The target is a DUF6572 domain-containing protein from Gammaproteobacteria, possibly a single domain of the full protein.

Target sequence: MSIEQIEVIDAIGIDKETNEVVLTISDHLPWDDEHMFLLQDKLNTYLEFIESEQLNDVYPEALNRSVRINITCAYELSEFAFEFVQNVKNLGVNLTYDVLKS

Starting nanobody, numbered sequentially along the chain: EVQLVESGGGLVQPGGSLRLSCAASGVTSSNNAMGWFRQAPGKGREFVATHMILSKGSRTNYADSVKGRFTISRDNAGNSVYLQMNSLRAEDTAVYYCLFSSLDYSRDERGYNYWGQGTQVTVSS

Predicted starting complex, target first:
């Protein structure tokens, strides 16, 4: 499952260190304009999933936990991607990313 | 260009209430956020609350310091945002800035943040 499958939640788990539910976007693509459209659409799917009752239905352990979205990236973020992620975080969304080591 | 008109600030006693309003014009994005940040004297601008409109619904976010006391809402057209502030405390004293942020990306634009000029909220006995 990956960012190209816009309507899919790629992974759900618990971060044992923070006690958060983490919804992971699996992002294997190099950064370009088409990738930015995919990221925007993928995030919309994740945010709707969190705001609907779907998360609690699919993953009952999410009840009463904070939720974080994490983007696991194969490539370092471009300037545009970084700016977009920072803007979303600044709006109060619990969003993180990491870049996989080769 | 998005333009923002804020209102509703003022002087209020601790425990009182105020309602802030912000009207946006020139909005061209369908996915966007509106919300409030505040800046107390000598401090940085801090997040208060946002209301995001997304293709499949909407989402509200609150700073921990205001949860349960402040309520953000948006009119049906989505061009105005409101902040109902209840149980006000001295630490809520700040200039409150309205934010509009586009969440739509296209080849011809980036996400944009637009700020109002600010409205003073003073909580003092």

Every structure and effect on binding described here is a structure prediction model's estimate, presumably a sensible one, and none has been measured.

The first candidate makes two swaps in the nanobody, A33V in CDR1 and T50I in CDR2. Both original residues rest against target L91, and T50 also hydrogen-bonds to its backbone. By the model, the candidate is less likely to bind than its parent, the starting design. No reliable binding arrangement emerges. Isoleucine cannot make threonine's hydrogen bond, and the added bulk may crowd L91, though either swap could be responsible.

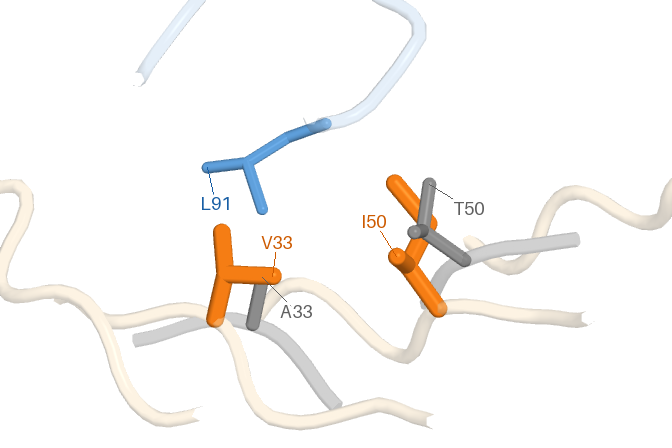
T50I and A33V beside target L91, with old side chains in gray, new ones in orange and target residues in blue. Each close-up shows one of several predicted models, with close polar atoms joined by dashes; the text follows the consensus of the predictions, so the two can differ.

Next come S55G in CDR2 and N113D in CDR3. S55 only grazes target N44, while N113 hydrogen-bonds to target N87. The model finds this candidate more likely to bind, and it becomes the parent. G55 brushes target Q40 and D41, and D113 keeps only a faint contact with N87. Elsewhere, binder L54 gains packing against target L43, and binder R107 gains a backbone hydrogen bond to target D33. Glycine may let CDR2 settle differently, but the two swaps' contributions cannot be separated.

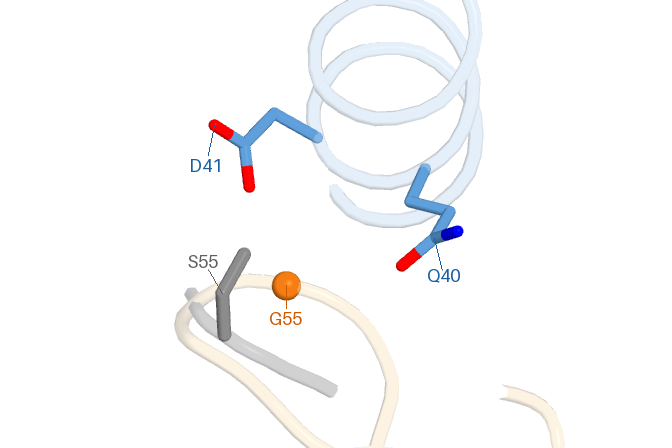
S55G near target Q40 and D41, with the old binder overlaid on the new pose.

L54E and S58D both put acids into CDR2. L54 lies against target Q40, L43 and F84, whereas S58 just skims N44, E48 and E51. This pair is much less likely to bind, by the model, which cannot place it with confidence. Plausibly, glutamate suits the greasy L43 and F84 poorly, and aspartate is repelled by the target's glutamates.

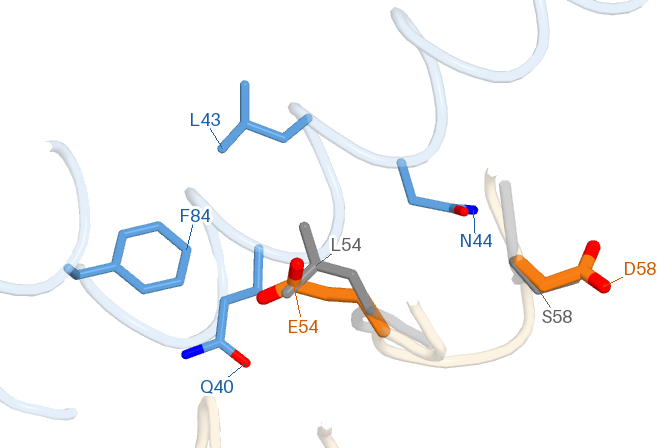
L54E and S58D on the parent's pose, with target Q40, L43, N44 and F84.

In CDR3, D104W is combined with the reversion D113N. D104 has no consistent contact with the target, and D113 only grazes target N87. The predicted likelihood of binding falls sharply. No trustworthy pose is found, and the old contacts do not explain why. Tryptophan may disturb the loop's shape, or the aspartate at 113 may matter more than its contacts suggest.

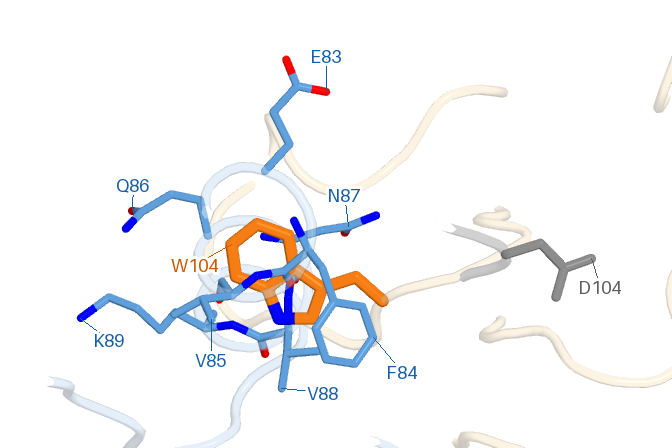
D104W on the parent's pose, beside the target stretch from E83 to K89.

The single swap L103D changes a CDR3 leucine that sits against target N87 and L91. The model rates the candidate far less likely to bind and gives it no dependable pose. The probable cause is that a charged carboxylate must shed water to lie against L91, and gets no hydrophobic packing in return.

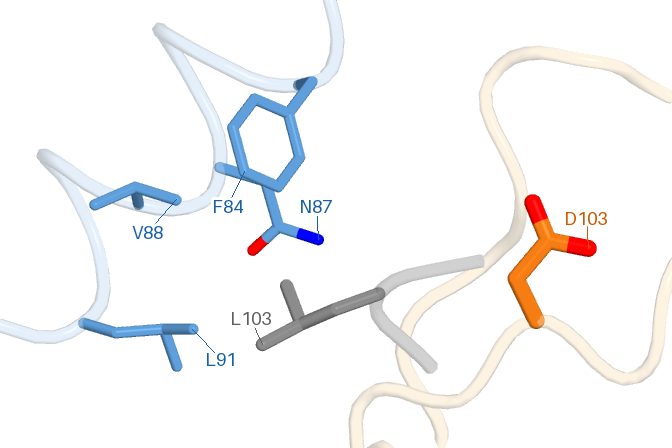
L103D on the parent's pose, with target F84, N87, V88 and L91.

Back in CDR2, R59Y replaces an arginine that leans on target L47 and hydrogen-bonds to its backbone. Binding becomes more likely, by the model, so this is the new parent. Y59 keeps the L47 packing and extends it to target E51 and V93. An uncharged side chain may suit this partly hydrophobic spot better than arginine does.

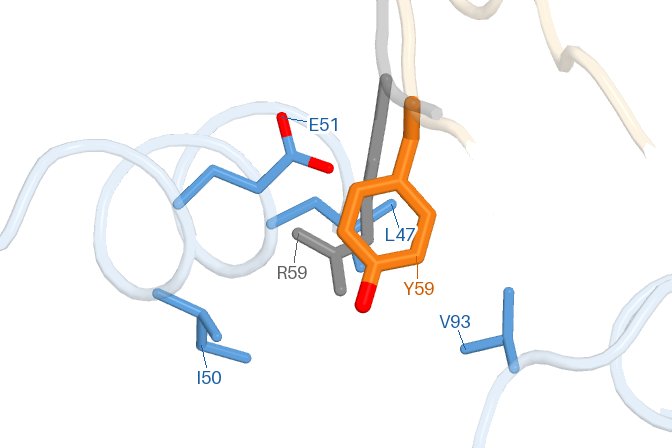
R59Y among target L47, I50, E51 and V93.

N31D, in CDR1, alters an asparagine that hydrogen-bonds to target Q40. This candidate is less likely to bind, according to the model. D31 scarcely reaches Q40, and binder S101 loses its packing on target L91. Aspartate has nearly the same shape but lacks the amide's hydrogen-bond donor, and its charge may be unwelcome on so acidic a target.

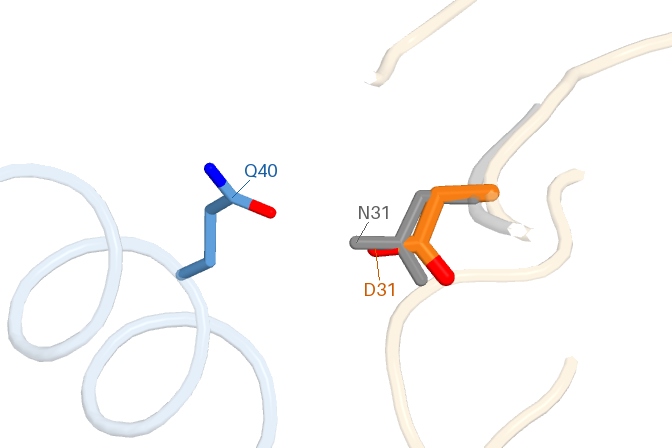
N31D beside target Q40.

Another candidate joins A33W in CDR1 to R110N in CDR3. A33 touches target L91, while R110 lies on target F80 and forms salt bridges with E79 and E83. The model judges binding much less likely and settles on no convincing complex. Tryptophan may not fit where alanine did, and asparagine has neither arginine's reach nor its charge. Either change could be enough.

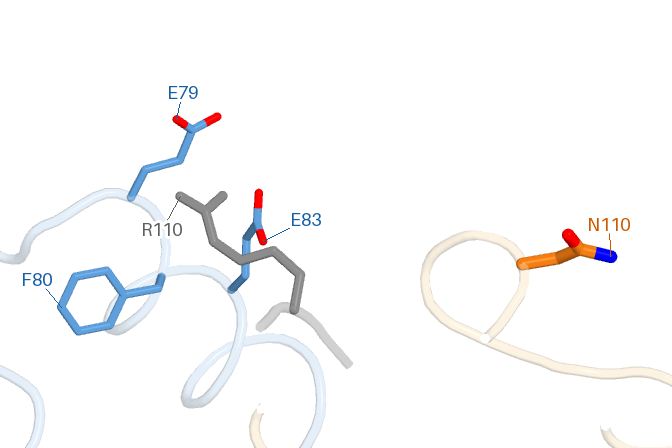
R110N on the parent's pose, with target E79, F80 and E83.

G57L in CDR2 arrives with S106A in CDR3. G57 lightly touches target N44, and S106 lightly touches target D33 and F80. By the model, the candidate is far less likely to bind. Yet L57 packs against target N44 and E48, A106 meets D33 and F37, and binder L54 adds a backbone hydrogen bond to N44. Meanwhile, binder D108 comes close to the like-charged target D33, and binder S102 loses its backbone hydrogen bond to target N87. The new packing may come at the cost of a poorly seated CDR3.

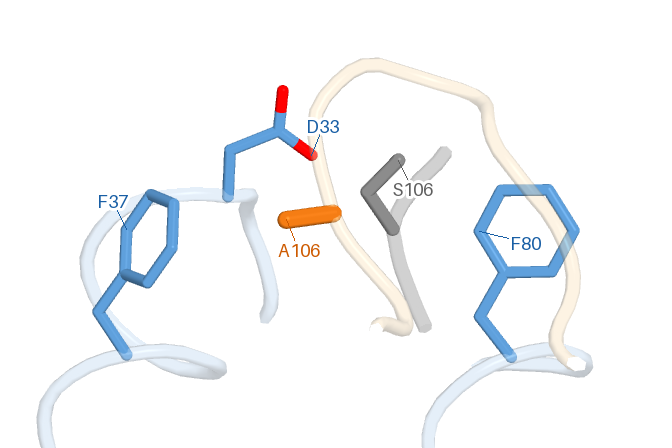
S106A with target D33, F37 and F80.

Y105W is paired with D113N, both in CDR3. Y105 rests on target E83 and F84 and hydrogen-bonds to N87, which D113 merely brushes. The modelled chance of binding drops steeply. W105 spreads over target M36, Q40, F80 and F84 without the N87 bond, and N113 still only brushes N87. Binder S101, S102 and R107 lose their respective holds on target L91, N87 and D33. The larger ring may displace the loop, although the reversion could contribute.

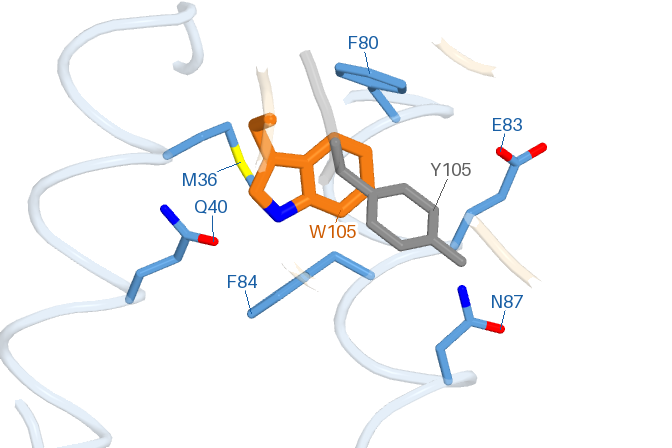
Y105W among target M36, Q40, F80, E83, F84 and N87.

R107Y changes a CDR3 arginine whose contact is a backbone hydrogen bond to target D33. The result is less likely to bind, by the model. Y107 preserves that bond, while binder S101 slips off target L91. The local contacts explain little, but a positive charge may be useful near target D32 and D33 even without a steady salt bridge.

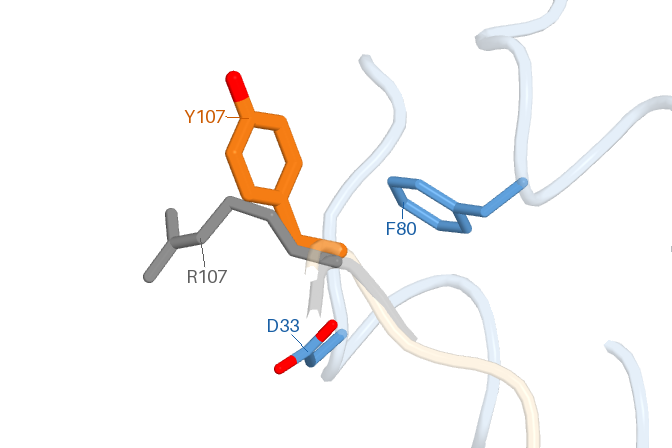
R107Y with target D33 and F80.

S58G in CDR2 and S106R in CDR3 replace serines at the margins, one grazing target E51 and the other D33 and F80. The model considers this candidate much less likely to bind. G58 makes no lasting contact, and R106 lies against target F37 without forming a salt bridge. Binder S101 loses target L91, and S102 loses its backbone bond to N87. CDR3 may have shifted, or glycine may have loosened CDR2.

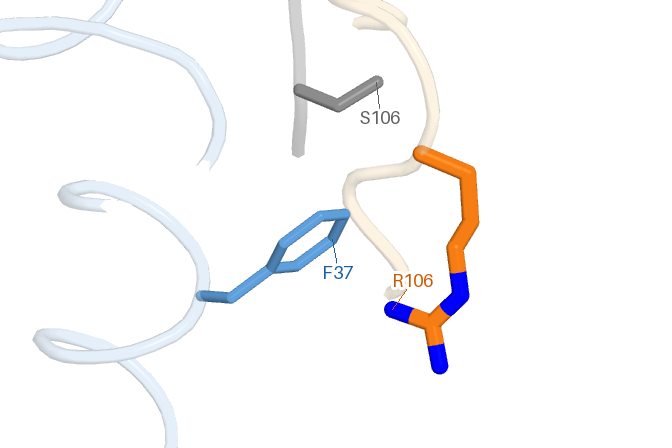
S106R near target F37, with the old binder overlaid on the new pose.

S102R and L103I change neighbors in CDR3. S102 makes a backbone hydrogen bond to target N87, and L103 presses on target L91. Binding is far less likely in the model's view. Both contacts nevertheless survive, binder Y105 gains target F80, and binder R107 trades its backbone bond to target D33 for a salt bridge. These contacts do not account for the drop. A long arginine or a β-branched isoleucine might strain the loop.

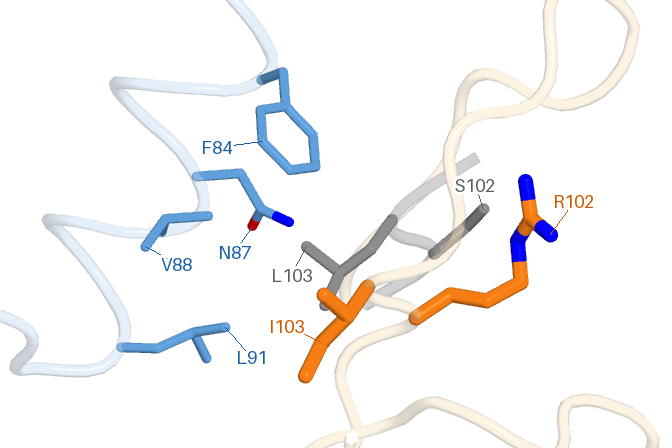
L103I and S102R with target F84, N87, V88 and L91.

L99R, at the base of CDR3, replaces a leucine that only just reaches target L91. The candidate comes out much less likely to bind, and the model finds no secure pose for it. Leucine may support the loop from within, and a charge beside the hydrophobic L91 contact is probably costly.

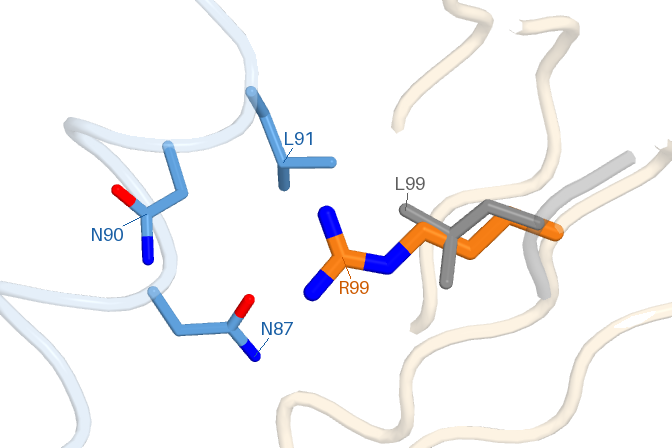
L99R near target N87, N90 and L91.

Y59N in CDR2 is tried with S102T in CDR3. Y59 covers target L47, E51 and V93, and S102 has its backbone bond to target N87. By the model, this candidate is more likely to bind, and it takes over as the parent. N59 packs only on L47, T102 barely meets N87, and binder S101 loses target L91, while binder L54 gains packing on target F84. Improved seating of L54 might outweigh the losses, but neither swap can be credited alone. The parent's ring at 59 and its S101 contact with L91 both appear dispensable.

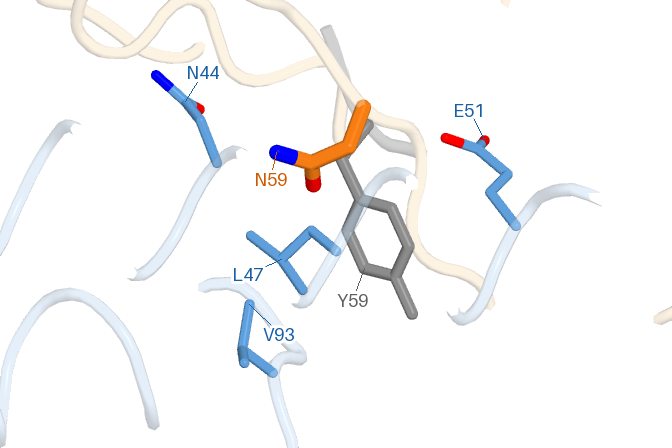
Y59N with target N44, L47, E51 and V93.

Y105W and R107Y are then combined in CDR3. Y105 lies along target E83, F84 and N87 and hydrogen-bonds to N87, while R107 has its backbone bond to target D33. The model makes this candidate far less likely to bind. W105 adds target F80 and a backbone bond to Q40, but lacks the N87 hydrogen bond. Y107 covers target D32, D33, M36 and F80 and hydrogen-bonds to S78. CDR2 also gains contacts, yet binder N31 loses its bond to target Q40, S101 its bond to N87, and L54 its packing on F84. The bulky rings seem to win new surface by unseating existing anchors.

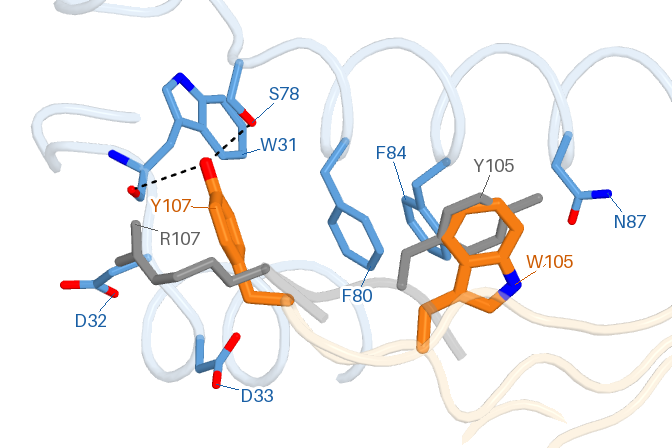
Y105W and R107Y with target W31, D32, D33, S78, F80, F84 and N87.

The best design overall is the candidate that introduced Y59N and S102T. Relative to the start it carries S55G, R59N, S102T and N113D. By the model it is much more likely to bind than the starting nanobody, and its interface is predicted with confidence.

Final sequence: EVQLVESGGGLVQPGGSLRLSCAASGVTSSNNAMGWFRQAPGKGREFVATHMILGKGSNTNYADSVKGRFTISRDNAGNSVYLQMNSLRAEDTAVYYCLFSTLDYSRDERGYDYWGQGTQVTVSS

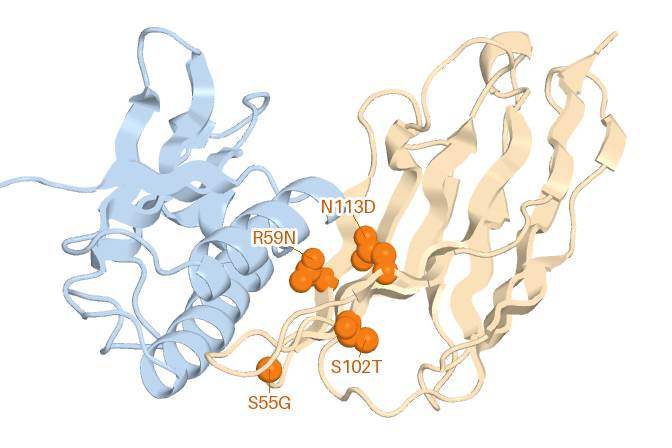
The final complex, with the target in pale blue, the binder in pale orange and side chains that differ from the start as orange spheres.

On this largely helical, acidic face, the predictions favor close hydrophobic packing edged with hydrogen bonds. Target L91 is central, surrounded by binder A33, F47, T50 and L103, with framework F47 and N61 covering the adjacent G92. The favored pattern is a small residue at 33, a hydroxyl at 50 and leucines at 99 and 103. Another leucine, at 54, covers target Q40, L43 and F84, and an uncharged residue at 59 meets L47.

Around this core, the predictions favor a neutral amide at 31 for target Q40, and S101 and Y105 for hydrogen bonds to N87, while framework T60 bonds to E51. Arginine is preferred at 107, near target D33, and at 110, against F80 and E83.

They argue against charges in the hydrophobic contacts, an acid at 31, and extra bulk at 33 or 104 through 107. Much of this rests on paired swaps, and the evidence is clearest at 31, 59, 99, 103 and 107, which are each changed alone. Added contacts are not enough in themselves, since several candidates gain them and still become less likely to bind, by the model.